Target sequence, the bacterial protein GrpE: MKRKGPVTKLKEALDEKNNEIKELKDKYLRLLAELDNYRKRMEKELVERKKFAMVEFFMKVIPVLDSFDRAMSGAELNNDFENFYKGVEIIHRQLIEALRSLGLVEFSGLDETFDPNRHEAVATVETDDKPENTVIEEISKGYMIDNRVIKPAKVFVSKQKEGEEGGQEDAKNNRD

Starting sequence, a 64-residue minibinder: MSPEERERFERAEPVEQLRIAADWAAERLQAIGESSDPNAVEESIEVMDELNDLLEELLERLRQ

The site on GrpE was a largely helical, hydrophobic surface that included F57, F68, M72, F84, Y85 and L95. It was bordered by the acidic D69 and E76, and by strands carrying Y143, R148, I150 and K151. The binder lay against it through its second and third helices. All structures and binding outcomes described here were computed, not measured.

## Mutant 1: R19->E

R19, in the binder's second helix, rested against target M72 and formed a salt bridge with target E76. In the R19->E variant, predicted recognition of the target was far poorer, and the starting design remained the running best.

The mutant could not be placed reliably on GrpE. Reversing the charge probably replaced an attraction to E76 with a repulsion.

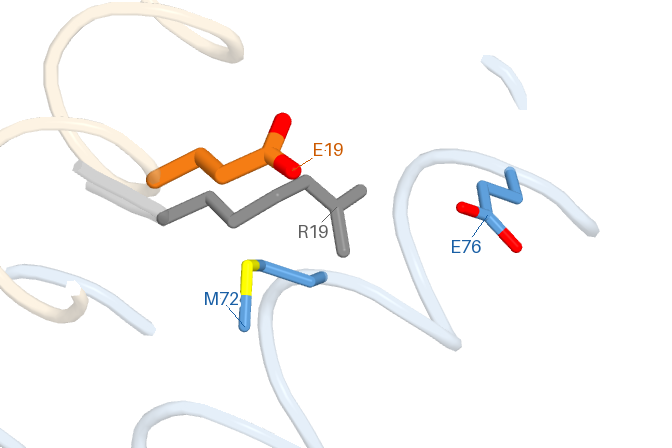
R19->E near target M72 and E76, with the old side chain in gray, the new one in orange and target residues in blue. Only one of the repeated predictions is pictured each time, with dashes for its possible hydrogen bonds; the description keeps to bonds found in a majority of the models.

## Mutant 2: R19->S

The same arginine, the partner of target M72 and E76, was changed to a small, neutral serine. Following R19->S, the target was expected to be bound far more weakly than by the running best, so arginine stayed.

Again no dependable complex emerged. Since serine carries no charge, repulsion alone could not explain both results. The salt bridge, the long side chain against M72, or both seemed to be needed.

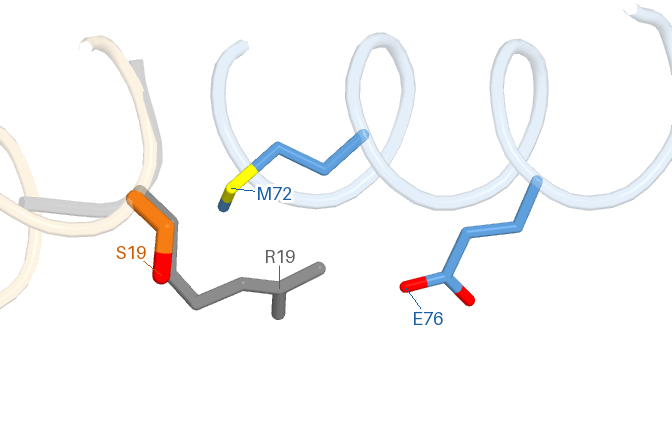
R19->S, overlaid on the earlier design's pose, beside target M72 and E76.

## Mutant 3: L59->Y

L59, in the binder's third helix, sat among target Y85, V88, E89 and H92. The change to tyrosine seemed to hurt predicted binding severely and was dropped.

The position of the mutant binder was uncertain. A plausible explanation is that a recess suited to leucine could not take a longer, rigid ring with a polar tip.

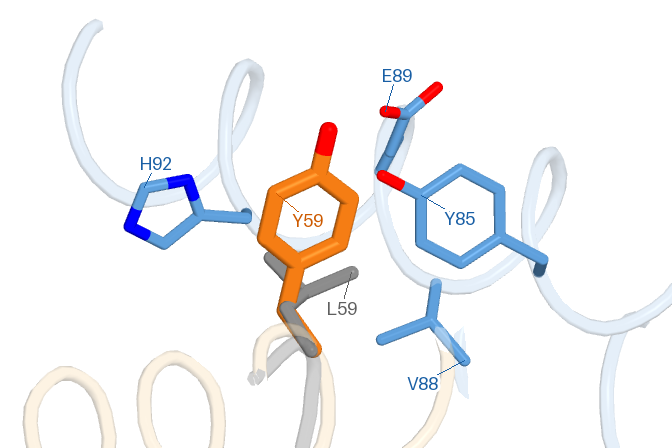
L59->Y, overlaid on the earlier design's pose, among target Y85, V88, E89 and H92.

## Mutant 4: I32->A

I32, in the binder's second helix, made no consistent contact with GrpE. For the I32->A variant, computed affinity stayed about level with the running best, and the change was not kept.

The alanine only grazed target M54. Trimming this side chain presumably cost little because it had contributed little to the interface.

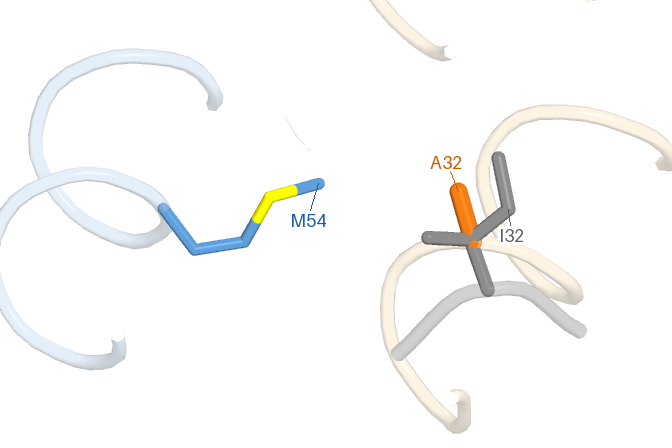
I32->A near target M54.

## Mutant 5: E42->R/N52->M

Both changes lay in the binder's third helix, where E42 formed a salt bridge with target R148, and N52 hydrogen-bonded to target H92 and touched L95. In the E42->R/N52->M variant, predicted recognition was better, and it became the running best.

M52 lay against target L95, I96 and Y143, and binder M48 gained contact with target L99. R42 had no stable partner. The wider hydrophobic contact of methionine may have outweighed the lost polar interactions, but neither change was tested alone, so neither can be given the credit.

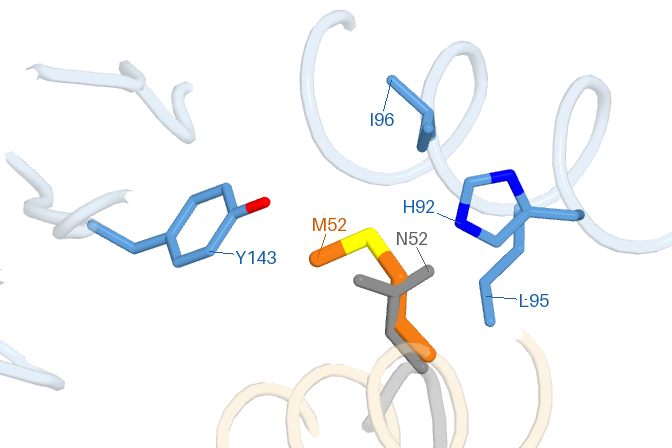
N52->M with target H92, L95, I96 and Y143.

## Mutant 6: M48->Q

Binder M48, in the third helix, was surrounded by target F57, V61, L95 and L99. Following M48->Q, modelled binding was far worse than that of the running best, and methionine was retained.

No trustworthy arrangement of the complex was obtained. Glutamine is close to methionine in size, which points to polarity as the cause: an amide buried among hydrocarbon side chains gives up its hydrogen bonds to water without replacing them.

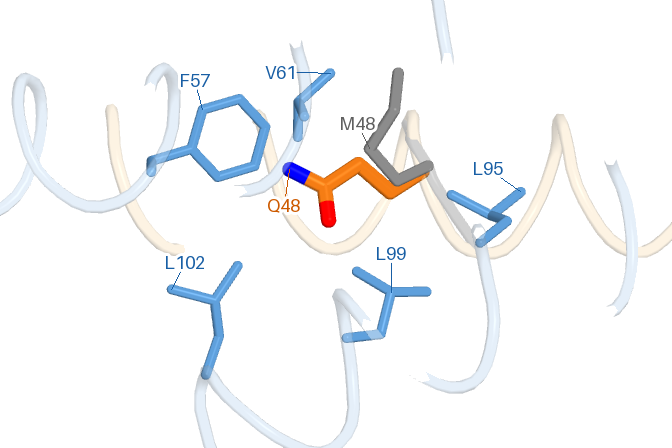
M48->Q, overlaid on the earlier design's pose, among target F57, V61, L95 and L99.

## Mutant 7: P38->D

P38, in the loop before the binder's third helix, only brushed target K50. The change to aspartate appeared to hurt predicted binding and was discarded.

D38 did form a salt bridge with K50, so the contacts did not explain the loss. Exposed ion pairs often contribute little, and proline may have been more useful for stiffening the loop.

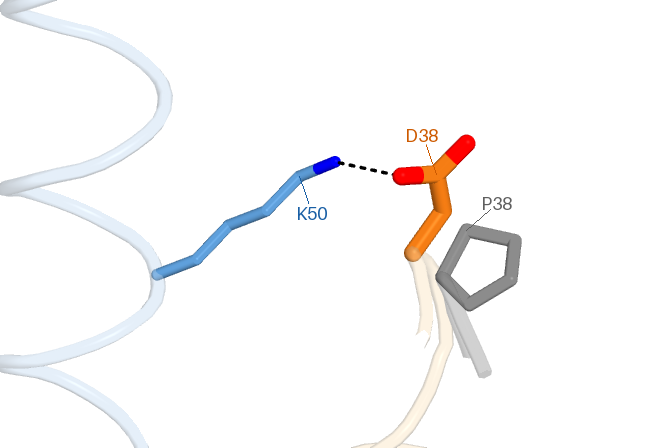
P38->D beside target K50.

## Mutant 8: A22->I/M52->I

Binder A22, in the second helix, touched target F68, while binder M52 met target L95, I96 and Y143. For the A22->I/M52->I variant, predicted affinity fell steeply, and neither change was carried forward.

The model was too uncertain to show new contacts. Isoleucine branches close to the backbone and might have crowded either site, but the two effects could not be separated.

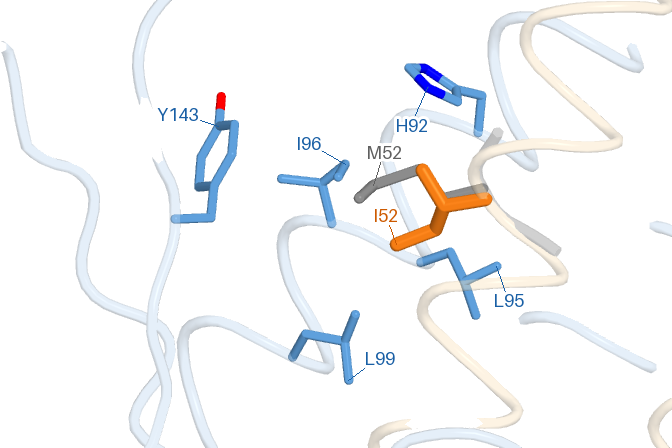
M52->I with target H92, L95, I96, L99 and Y143.

## Mutant 9: D53->P/L62->V

In the binder's third helix, D53 paired with target K151, and L62 nestled against target F81, F84 and Y85. In the D53->P/L62->V variant, computed recognition was much poorer, leaving the running best unchanged.

The binder found no well-defined position. Proline lacks a backbone amide hydrogen and probably disturbed the middle of the helix, although the lost salt bridge and the shorter reach of valine could also have contributed.

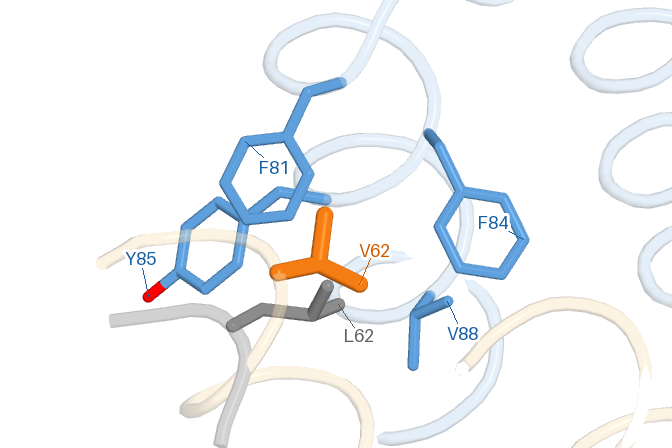
L62->V, overlaid on the earlier design's pose, near target F81, F84, Y85 and V88.

## Mutant 10: L62->A

Here binder L62, the neighbour of target F81, F84 and Y85, was changed alone. Following L62->A, the target was predicted to be bound less well than by the running best, so leucine stayed.

A62 reached only Y85. Binder P14 and L58 gained contact with that tyrosine, and the binder backbone at P38 hydrogen-bonded to target K50. However, binder R63 lost its hydrogen bond and packing with Y85, and binder V15 parted from target A75. These adjustments apparently could not replace a large aliphatic side chain against the aromatic cluster.

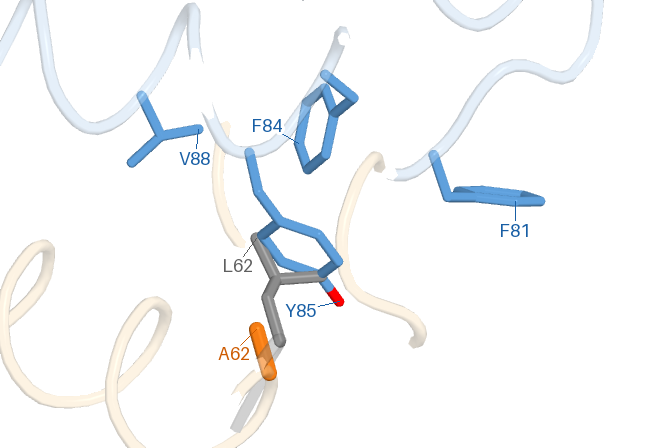
L62->A near target F81, F84, Y85 and V88.

## Mutant 11: D49->W

Binder D49, in the third helix, made only glancing contact with target L99, Y143 and K151. The change to tryptophan seemed not to matter for predicted binding and was not adopted.

W49 lay against target Y143, I150 and K151. The added contact brought no clear benefit, perhaps because the cost of accommodating so large a ring offset it.

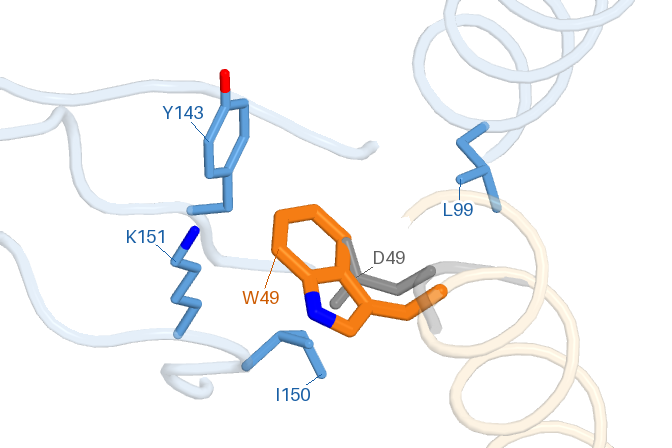
D49->W with target L99, Y143, I150 and K151.

## Mutant 12: V15->S

V15, early in the binder's second helix, touched target A75 and F84. For the V15->S variant, modelled affinity fell relative to the running best, and valine was kept.

Serine still met F84 but no longer reached A75. A smaller, polar side chain probably covered this nonpolar patch less effectively.

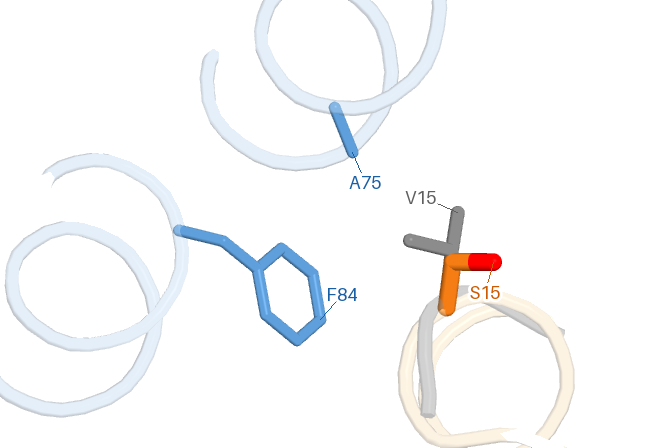
V15->S beside target A75 and F84.

## Mutant 13: M52->W

Binder M52, lying against target L95, I96 and Y143, was enlarged to tryptophan. In the M52->W variant, predicted recognition was intact but not improved, so methionine remained.

W52 kept L95 and I96, lost Y143, and pressed against target H92, hydrogen-bonding to its backbone and side chain. Binder E56 meanwhile lost a hydrogen bond to H92. The gains and losses appeared to cancel.

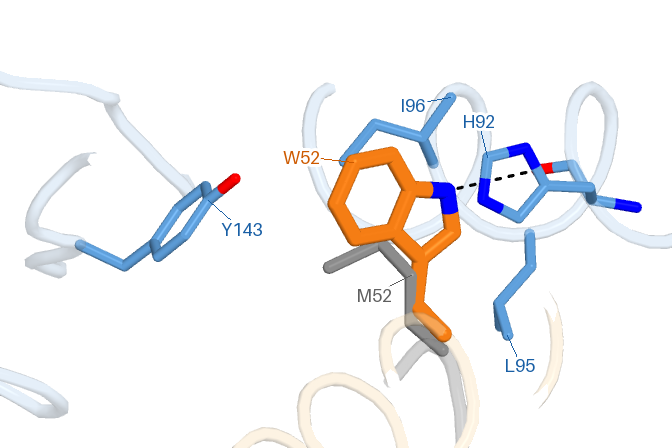
M52->W with target H92, L95, I96 and Y143.

## Mutant 14: A22->R

Binder A22 offered only a methyl group to target F68. Following A22->R, the target was expected to be bound better, and this mutant became the running best.

R22 preserved the contact with F68 and added a salt bridge to target D69. Arginine probably suited the boundary of the hydrophobic surface because its methylene groups could lie along the ring while its charged end reached the carboxylate.

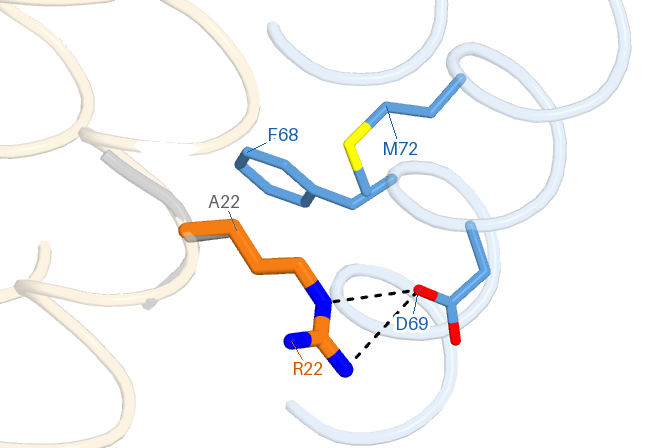
A22->R near target F68, D69 and M72.

## Mutant 15: D49->V

Binder D49 still only skimmed target L99, Y143 and K151. The change to valine seemed to help predicted binding and was carried into the running best.

V49 fitted against target L104, I150 and K151. Replacing a poorly paired carboxylate with a nonpolar group probably made burial easier. Tryptophan had given no gain here in the earlier background, which suggests that compact shape mattered as well as hydrophobicity.

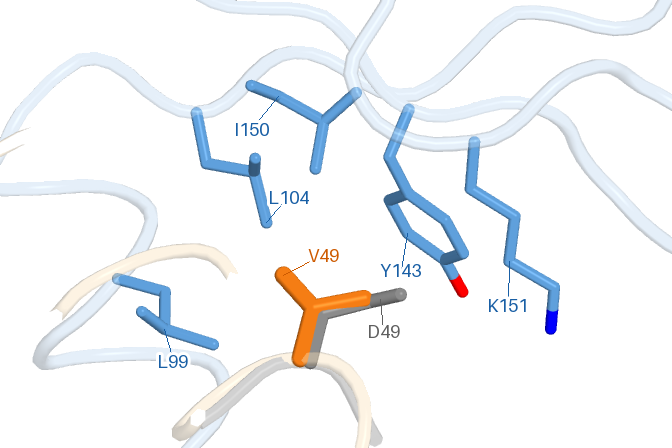
D49->V with target L99, L104, Y143, I150 and K151.

## Mutant 16: R22->K

Binder R22 leaned on target F68 and paired with target D69. For the R22->K variant, computed affinity stayed level, and arginine was retained.

Lysine reproduced both interactions. The position thus seemed to favor a positive charge on a long, flexible stem, without requiring the guanidinium group itself.

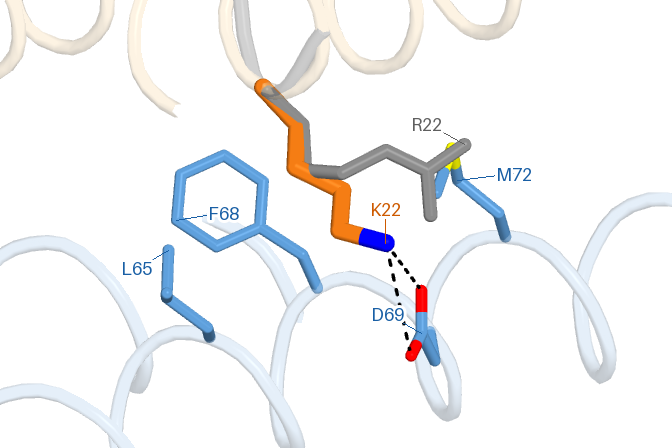
R22->K near target L65, F68, D69 and M72.

## Mutant 17: E56->K

Binder E56, in the third helix, had only marginal contact with target H92. In the E56->K variant, predicted recognition was essentially unchanged, and the running best stood.

K56 was just as loosely engaged with H92, while binder V49 exchanged target I150 for Y143. Tolerance of a charge reversal suggested that position 56 was peripheral in this design.

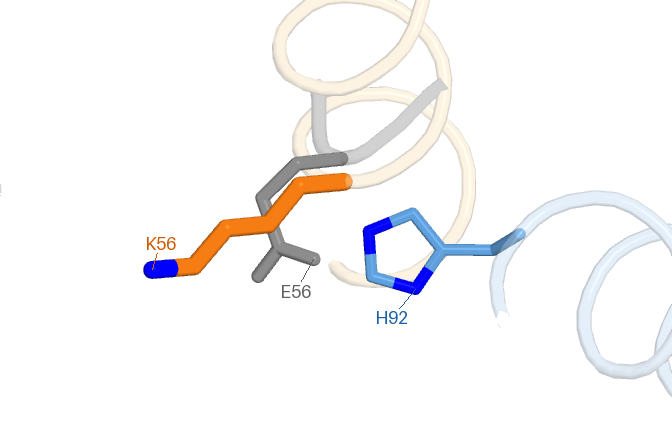
E56->K beside target H92.

## Mutant 18: V41->Y

V41, near the start of the binder's third helix, rested on target A53 and M54. Following V41->Y, the target was predicted to be bound about as well as by the running best, which kept its valine.

Tyrosine held those contacts and also reached target F57. This end of the interface apparently had room for a ring but gained little from it.

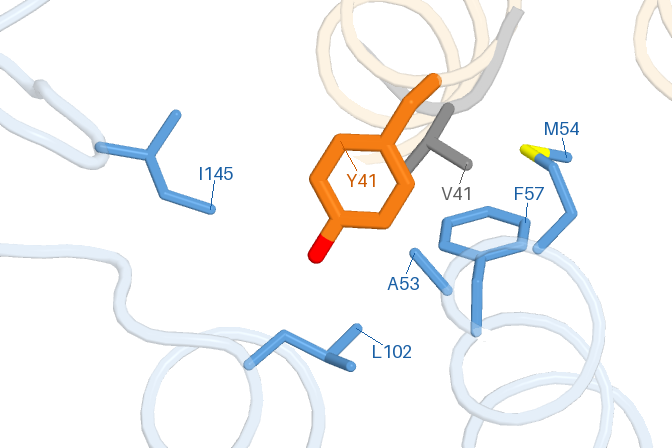
V41->Y near target A53, M54, F57, L102 and I145.

## Mutant 19: V41->L

The same binder valine, against target A53 and M54, was changed to leucine. This seemed to make no difference to modelled binding and was not kept.

L41 touched target M54 and F57 but left A53, and binder V49 lost contact with target I150. As with tyrosine, the result suggested that several side chains with nonpolar surface could serve here.

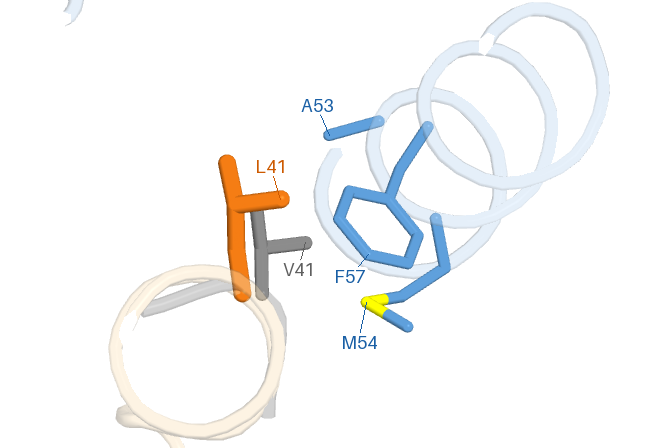
V41->L near target A53, M54 and F57.

## The resulting design

The best design overall was mutant 15, which carried A22->R/E42->R/D49->V/N52->M. It was predicted to bind far better than the starting design, and its interface was modelled with confidence.

Final sequence: MSPEERERFERAEPVEQLRIARDWAAERLQAIGESSDPNAVRESIEVMVELMDLLEELLERLRQ

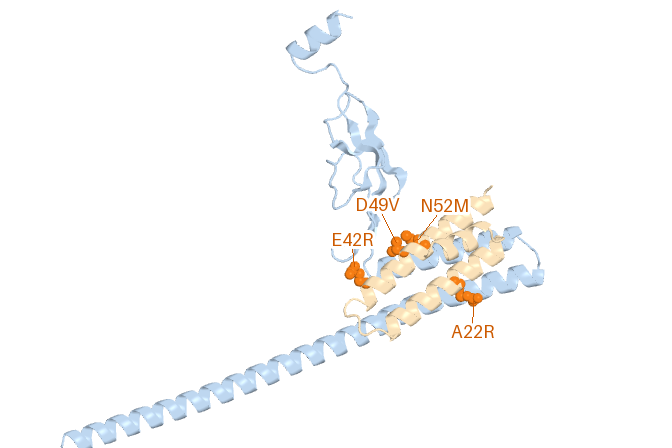
The whole final complex, with the target in pale blue, the binder in pale orange and the side chains that differ from the start as orange spheres.

The predictions favor a binder that covers the hydrophobic face of GrpE with nonpolar side chains of matching size. On the binder, that means M48 against target F57, V61, L95 and L99, L59 against target Y85 and V88, and V15 and L62 around target F84. A compact valine suits binder position 49, and methionine or tryptophan serves at 52. Binder L18, L29, I45, L51, L55 and L58 complete this surface in the model, although they were never varied.

At the rim, the predictions favor long, positively charged binder side chains facing the target's acids: arginine at 19 for E76, and arginine or lysine at 22 for D69. Binder positions 32, 41 and 56 appear tolerant. R42 should not be taken as a preference, since it arrived with another change and ended close to the like charge of target R148.

The predictions argue against polar residues at binder positions 15 and 48, loss of arginine at 19, tyrosine at 59, a small side chain at 62, and probably proline within the third helix. Extra contact alone is no assurance of better predicted binding: the favored side chains match the local shape and charge of GrpE.